# Side-chain swaps in a minibinder against a DUF4840 protein

The starting design is an 88-residue minibinder of helices and strands, with no dependable docked position on its target, a DUF4840 domain-containing protein from Bacteroidota. All structures and effects on binding described here come from computer prediction, with none measured at the bench.

Target sequence: MKSTSKFILLLLTLLTVSCSSYEDTFSLQKSIFIADSENPGLPIYSEWGYNSFGAYIDRQVFTSDNSNLPTKIIVNHDTLHLLLKGVMNGRFASLKFSFVGYPIADYINLTTLNDKTINLKSDSCKVLLTRENVAEDIKIIEGTFTFKRIQNLYVDKEYTKAIVSGVFNLKMFFNNEPTAISSGRFDLGIGYENFYNF

Starting binder: MSERSSLADLLDSESLESAVTNLIEEAIEKKKLRVDFDDPEVYLGVDGVLIELSVDDNGNVFVQIGGKDPEEVELPEDVIEELEEYFQ

In silico complex, binder last:
């Protein structure tokens, strides 16, 4: 009983720690949201590591939340997953891109993807939308995902993070209806805290 | 040695709670378990399969294996003790 409570409390306590000011080399960086007047509801496209993203999914706004760090990159064997965790209609949602063929070992090596465009229709790509504990494997009609710029940030003689910025768009079937993810953009700071390699 | 078929066999032959327990213990032994401080979730990489654990606002634990729906799971106390030791 006490151990069960401690584990649940530990995970809940991590929620409170992630909201606090944290200024060391492990720094937990909040999303910085600067509105894009050309795309209402979305953040600007930027290349500064603001930890922000946005897209229209079925004409609904899906964005990062400036109260937490919205993303991580996970490489599991040769599959790279980009997890975008945010809000849609005031509720948590996540969008996961999975790309086979990218066995990247460390965040400093993400620059090998700089200026790369991936065809999302490929059998080596998957897009998963999870809402309200329901995961939907999206059937992609056509689309592209582009790492427009990836740059390593150098501070005090050491790499501290990679800034990973890009755009995406696709047409898909979702709940048996044709729809789109449009005006996708992201500007992510990826370091030890949010790059996992398994 | 095909750990992939061993994982698939485990998931087919045991309850979700038993399978998740075994996967957590293996991940701890192999040091393939990560905690996301910003989004309090635990990630496990076992046999090339990504497994995510999360806790809702009511303290219920959920597991998502690959692209399947998240499912509620109840973790045994000894597994929780191992996780607590791992996170110190």
């Amino acid at each position: 009983m006490k151990s069960t409570s401690k584990f649940i409390l530990l995970l809940l306590t991590l929620l409170t720690v992630s909201c606090s000011s944290y200024e060391d080399t492990f720094s937990l960086q909040k999303s910085i949201f600067i509105a894009d007047s050309e795309n209402p509801g979305l953040p600007i496209y930027s290349e500064w590591g603001y930890n922000s993203f946005g897209a229209y999914i079925d004409r609904q706004v899906f964005t990062s939340d400036n109260s937490n760090l919205p993303t991580k990159i996970i490489v599991n064997h040769d599959t790279l997953h980009l997890l975008l965790k945010g809000v849609m209609n005031g509720r948590f949602a996540s969008l996961k891109f999975s790309f086979v063929g990218y066995p990247i070992a460390d965040y400093i090596n993400l620059t090998t993807l700089n200026d790369k465009t991936i065809n999302l229709k490929s059998d080596s790509c998957k897009v998963l939308l999870t809402r309200e504990n329901v995961a939907e494997d999206i059937k992609i009609i056509e689309g592209t995902f582009t790492f427009k710029r990836i740059q390593n940030l150098y501070v005090d003689k050491e790499y501290t993070k990679a800034i990973v910025s890009g755009v995406f768009n696709l047409k898909m079937f979702f709940n048996n209806e044709p729809t789109a993810i449009s005006s996708g953009r992201f500007d992510l700071g990826i370091g030890y805290e949010n790059f996992y390699n398994f | 040695m095909s750990e992939r078929s061993s994982l698939a066999d485990l998931l087919d032959s045991e309850s979700l709670e038993s399978a998740v327990t075994n996967l957590i213990e293996e991940a701890i032994e192999k040091k393939k378990l990560r905690v996301d401080f910003d989004d309090p979730e635990v990630y496990l990489g076992v046999d090339g399969v990504l497994i995510e654990l999360s806790v809702d606002d009511n303290g219920n634990v959920f597991v998502q294996i690959g692209g399947k729906d998240p499912e509620e799971v109840e973790l045994p106390e000894d597994v929780i003790e191992e996780l607590e030791e791992y996170f110190q």

Every swap is made in the binder, on the best design so far, which we call the incumbent.

## I80L

With I80L the modelled interface improves, and this design becomes the incumbent. The binder now has a position on the target, with Leu80, in its third helix, just grazing target Phe7. Leucine suits a helix better than the beta-branched isoleucine, which may matter more than so faint a contact.

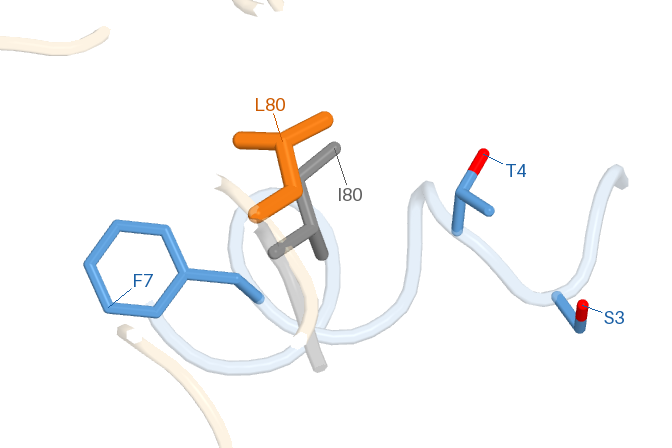
The I80L swap near target Ser3, Thr4 and Phe7, with the old side chain gray, the new one orange and target residues blue. These views use one predicted model apiece and draw its polar contacts as dashes; some don't hold up in repeat predictions, and the text doesn't count them.

## V35Y+F62W+Q88H

V35Y+F62W+Q88H is predicted to bind better and is carried forward. In the first strand, Val35 only brushed target Tyr196, whereas Tyr35 lies against target Leu11 and Leu14 and hydrogen-bonds to the Leu11 backbone. In the fourth strand, Trp62 turns a glancing contact with target Asn133 into real packing, while the terminal His88 skims target Leu14 and Val17. The larger aromatics plausibly fill gaps, but no single swap can take the credit.

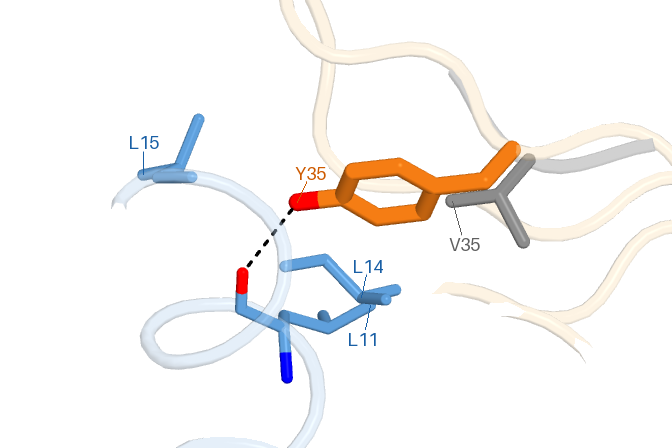
The V35Y swap beside target Leu11, Leu14 and Leu15.

## V61S+L83V

V61S+L83V is predicted to be severely damaging. In the incumbent, Val61 in the fourth strand rests on target Thr4 and Phe7, and Leu83 in the third helix rests on target Phe7 and Leu10. With both swapped, the binder no longer docks reliably. Making one side chain polar and shortening the other probably weakens the hydrophobic cradle around Phe7.

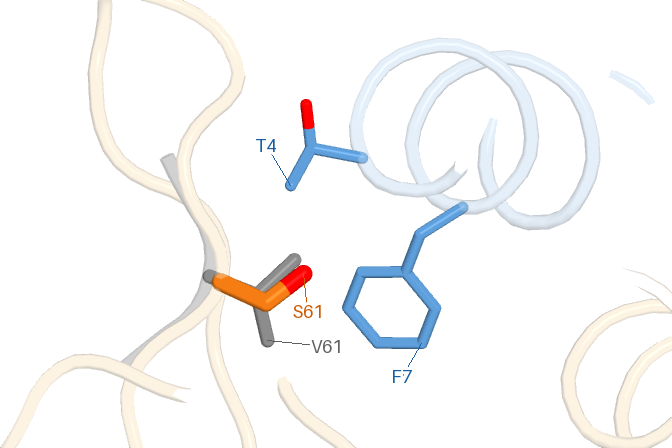
The V61S swap, laid onto the earlier design's pose, with target Thr4 and Phe7.

## Y35F+L83F+F87L

The modelled interface deteriorates sharply with Y35F+L83F+F87L, and no trustworthy pose remains. All three binder positions lay along the target's N-terminal helix: Tyr35 on Leu11 and Leu14, Leu83 on Phe7 and Leu10, and Phe87 on Leu14. The replacements are all hydrophobic, so shape, or the missing tyrosine hydroxyl, seems to count as well as greasiness.

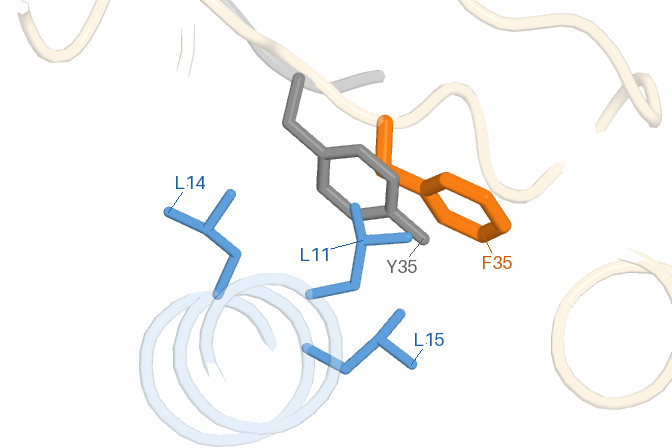
The Y35F swap with target Leu11, Leu14 and Leu15.

## D69S

D69S is predicted to be beneficial and joins the incumbent. This binder loop position hydrogen-bonds to the backbone of target Ala135 both before and after, so the contacts do not explain the gain. Serine may simply make the bond without bringing a charge to the interface.

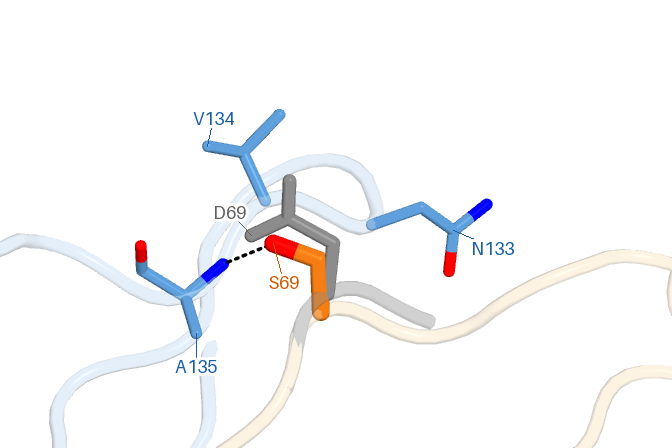
The D69S swap next to target Asn133, Val134 and Ala135.

## R34A

R34A is predicted to bind worse. Arg34, in the binder's first strand, packs against target Tyr196 and Phe198 and hydrogen-bonds to the backbone of target Tyr192. Alanine still touches both rings but loses the bond, and binder Tyr43 comes off Tyr196. Arginine's polar tip probably helps secure the target's C-terminal end.

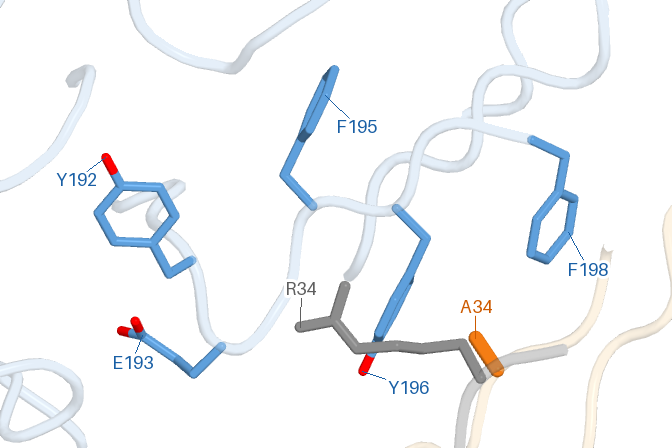
The R34A swap among target Tyr192, Phe195, Tyr196 and Phe198.

## L83I

By the score, L83I is far inferior. Ile83 packs against target Leu10 just as Leu83 does, so the contacts offer little explanation. Branching close to the backbone may disturb the binder's helix or its fit. The earlier valine and phenylalanine variants are consistent with a need for leucine's shape, though both came with other swaps.

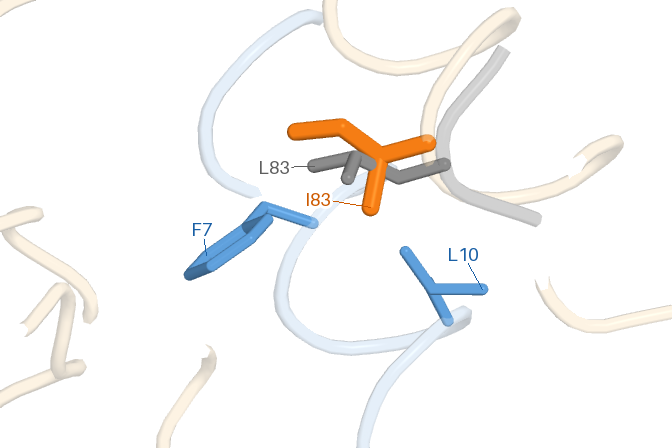
The L83I swap facing target Phe7 and Leu10.

## E74W

E74W is predicted to be deleterious. Glu74, in a binder loop, lightly touches target Met1 and Ser3, while tryptophan finds no lasting partner. Elsewhere, binder Tyr35 loses its bond to target Leu11, and binder Phe37 and Val55 leave target Leu15 and Ile8. The bulky ring may unsettle the seating of the whole target helix.

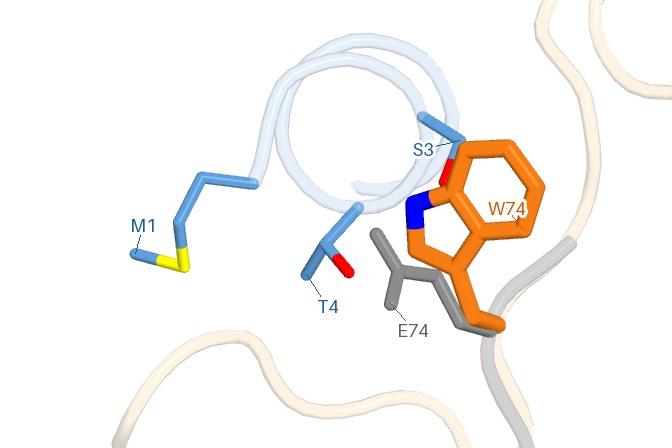
The E74W swap near target Met1, Ser3 and Thr4.

## E29A+G67D

E29A+G67D is predicted to be advantageous and becomes the incumbent. Position 29, in the binder's second helix, makes no stable target contact as either residue. In a loop, Gly67 only skimmed target Leu128 and Ala135, but Asp67 packs against target Lys126 and Leu128 and forms a salt bridge with Lys126. Target Lys96 meanwhile trades a salt bridge with binder Glu52 for a hydrogen bond to the binder's Gly66 backbone. The new charge pair is an attractive explanation, although the two swaps are not separated.

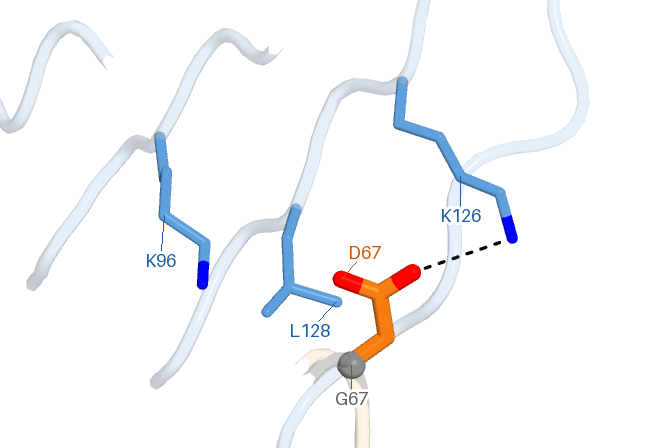
The G67D swap with target Lys96, Lys126 and Leu128.

## F37A+P40L

The modelled interface improves with F37A+P40L, and both swaps are kept. Phe37, in a binder loop, lay against target Leu15 and Ser18, whereas alanine hardly reaches Leu15. In the second strand, Leu40 packs against target Leu11, which proline only grazed. Binder Glu41 gains a salt bridge to target Lys72, and binder Tyr43 and Leu50 settle onto target Leu83 and Phe198, although binder Asp39 loses its bridge to target Lys85. Together the swaps may let the binder's sheet sit more snugly.

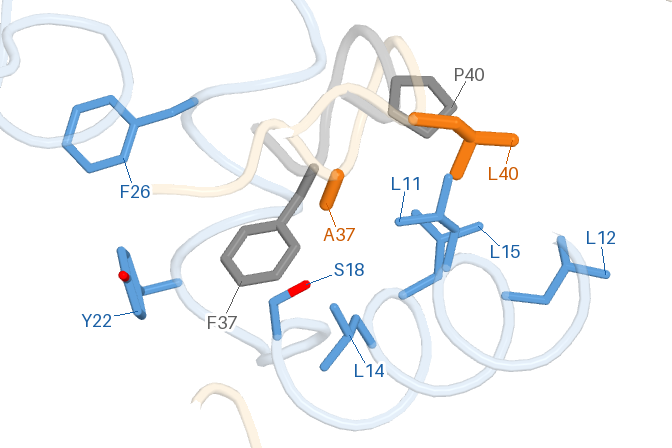
The F37A and P40L swaps, with target residues including Leu11, Leu14, Leu15 and Ser18.

## E41V+L53K

E41V+L53K is predicted to bind much worse. Binder Glu41 formed salt bridges with target Lys72 and Lys85, and Leu53, in the third strand, just reached target Phe7. Neither replacement holds a contact, the binder shifts, and its Arg34, Tyr35 and Leu40 all lose interactions. Either removing an acid from two lysines or putting a charge near a hydrophobic patch could be responsible.

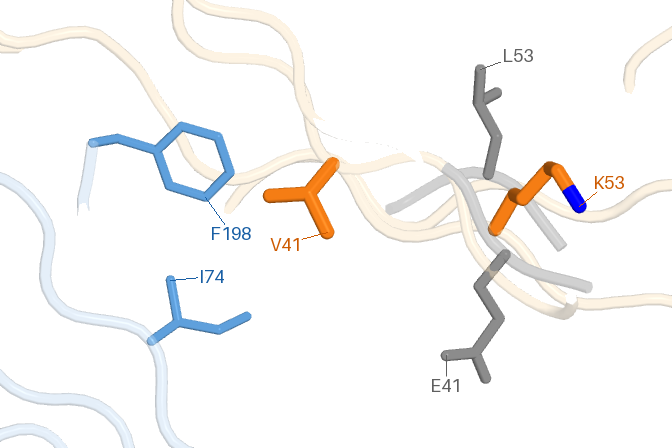
The E41V and L53K swaps, with the old binder laid onto the new pose and target Ile74 and Phe198 drawn.

## E17T

E17T is predicted to be neutral, and the incumbent stands. Neither glutamate nor threonine at this site in the binder's second helix engages the target, which fits the lack of effect. A new hydrogen bond from the binder's Gly59 backbone to target Thr4 brings no evident benefit.

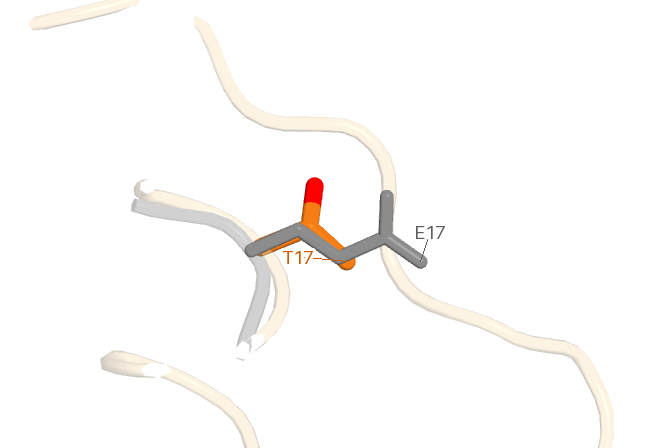
The E17T swap, with no target residue close enough to be drawn.

## L80T+F87Y

With L80T+F87Y the modelled interface deteriorates badly. In the incumbent's third helix, Leu80 sits against target Ser3, Lys6 and Phe7, and Phe87 against target Leu14. Neither Thr80 nor Tyr87 keeps a hold on the target. Both add a hydroxyl to a face that meets a largely hydrophobic helix, and threonine also restores beta-branching at position 80, so there are several possible causes.

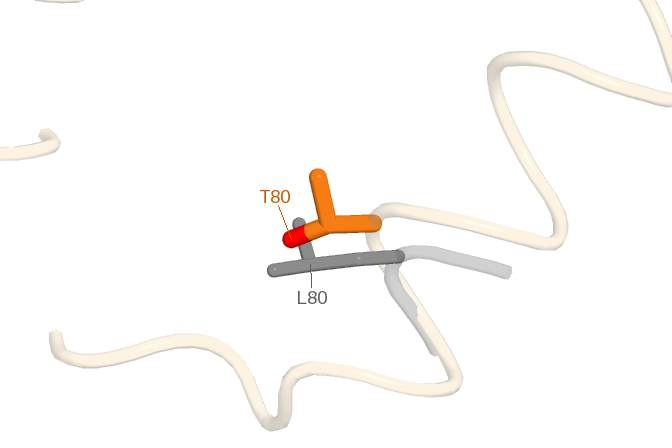
The L80T swap, with the old binder laid onto the new pose and no target residue near enough to show.

## R34M

R34M is inferior by the score. Methionine preserves the packing against target Tyr196 and Phe198 but cannot make the hydrogen bonds that Arg34 now forms with the backbone of target Tyr192 and Phe195. Since alanine and methionine both fall short, the likely requirement is a long side chain that ends in hydrogen-bond donors.

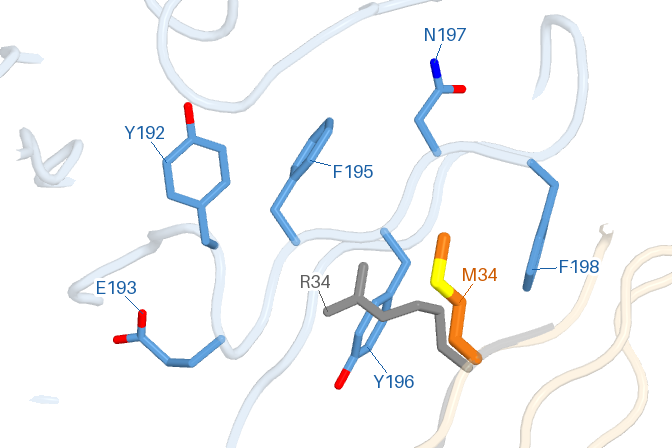
The R34M swap beside target Tyr192, Phe195, Tyr196 and Phe198.

## L33A+L75A

L33A+L75A is predicted to be strongly deleterious. Position 33, in the binder's first strand, only brushes target Phe198 before and after. Leu75, in a loop, packed against target Phe7, which alanine scarcely reaches. Binder Val55 also leaves Phe7, Leu40 leaves target Leu11, and the Val49 backbone loses its bond to target Asn76. Thinner packing around Phe7 may be the cause, though losing two leucines could also loosen the binder's own core.

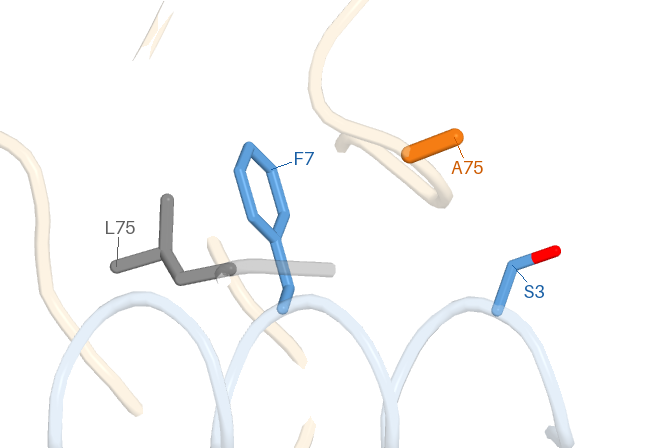
The L75A swap near target Ser3 and Phe7, with the old binder laid onto the new pose.

## A37E

A37E is predicted to be tolerated, with no real gain, so the incumbent keeps its alanine. Glutamate packs against target Leu15, which Ala37 only grazes. With phenylalanine, alanine and glutamate all accommodated in some design, this binder loop position looks permissive.

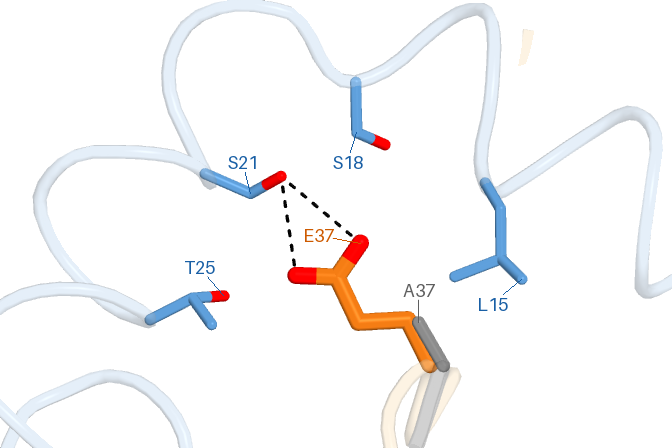
The A37E swap with target Leu15, Ser18, Ser21 and Thr25.

## R34A+G45I+L83I

R34A+G45I+L83I is predicted to bind far worse. Ala34 again forfeits the hydrogen bonds to the target backbone, and Ile83 loses target Leu10 as the binder shifts. Ile45, in the second strand, packs against target Asn76 and Phe198, which glycine hardly touched, but binder Val49 and Tyr43 lose their respective contacts with those residues. R34A and L83I are each predicted to be damaging alone, so G45I cannot be judged from this design.

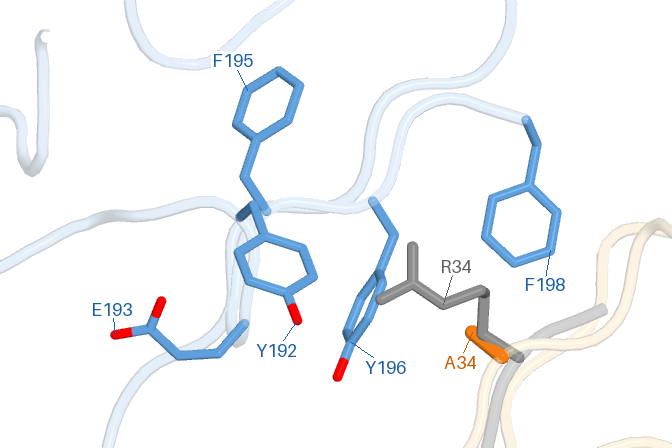
The R34A swap with target Tyr192, Phe195, Tyr196 and Phe198.

## S69K+H88L

The modelled interface deteriorates greatly with S69K+H88L. Binder Ser69 packed against target Val134 and bonded to the Ala135 backbone, while lysine manages only a light touch on Ala135. Position 88 skims target Leu14 and Val17 either way. Binder Asp67 also leaves target Leu128, and Glu41 loses its bridge to target Lys72. A long, charged residue may fit poorly in the loop at position 69, though H88L could contribute.

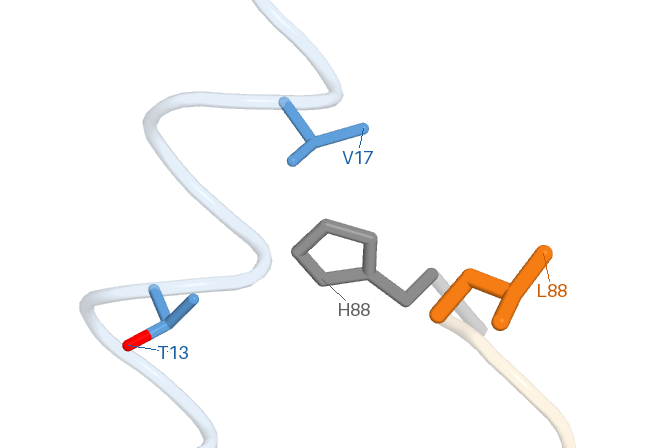
The H88L swap near target Thr13 and Val17.

## The resulting binder

The best design overall is the one produced by F37A+P40L, which carries E29A+V35Y+F37A+P40L+F62W+G67D+D69S+I80L+Q88H relative to the start. It is predicted to bind far better than the starting design, and its interface is modelled with confidence.

Final binder: MSERSSLADLLDSESLESAVTNLIEEAIAKKKLRYDADDLEVYLGVDGVLIELSVDDNGNVWVQIGDKSPEEVELPEDVLEELEEYFH

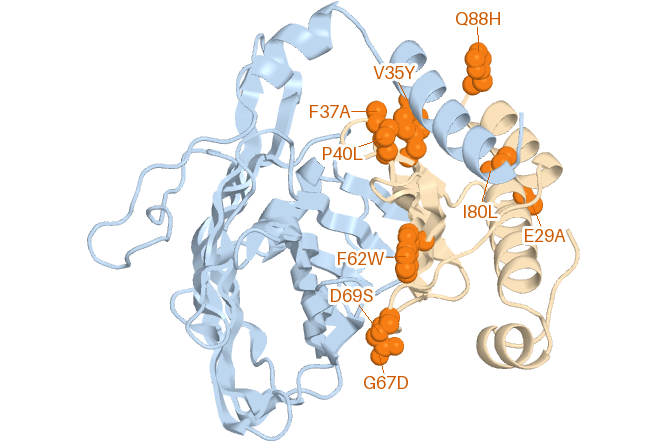
The whole final complex, with the target pale blue, the binder pale orange and the side chains that differ from the start as orange spheres.

## What this target wants from a binder

The predictions favor a well-fitted hydrophobic cradle for the target's N-terminal helix. Binder Val55, Val61, Leu75 and Leu80 surround target Phe7, Leu83 meets Leu10, Leu40 meets Leu11, and Tyr35 and Phe87 cover Leu14. Leucine is preferred to isoleucine at both 80 and 83, and combinations that shrink this lining or make it more polar fare very poorly in the models.

At the target's C-terminal end, the predictions favor arginine at binder position 34, which both packs against Tyr196 and Phe198 and bonds to the nearby backbone. Binder Tyr43 and Leu50 add packing on Phe198 and the target's strands. The best model also pairs acids with the target's lysines, notably binder Glu41 with Lys72 and Lys85, and Asp67 with Lys126, though neither was tested alone. A small, neutral hydrogen-bonding residue at binder position 69 suits the backbone of target Ala135, and Trp62 packs against nearby Asn133.

Binder positions 17 and 37 appear to leave room for variation. The predictions argue against beta-branching in the third helix at 80 or 83, losing the polar tip at 34, and placing tryptophan at 74, even when the replacement keeps some contacts or brings new ones.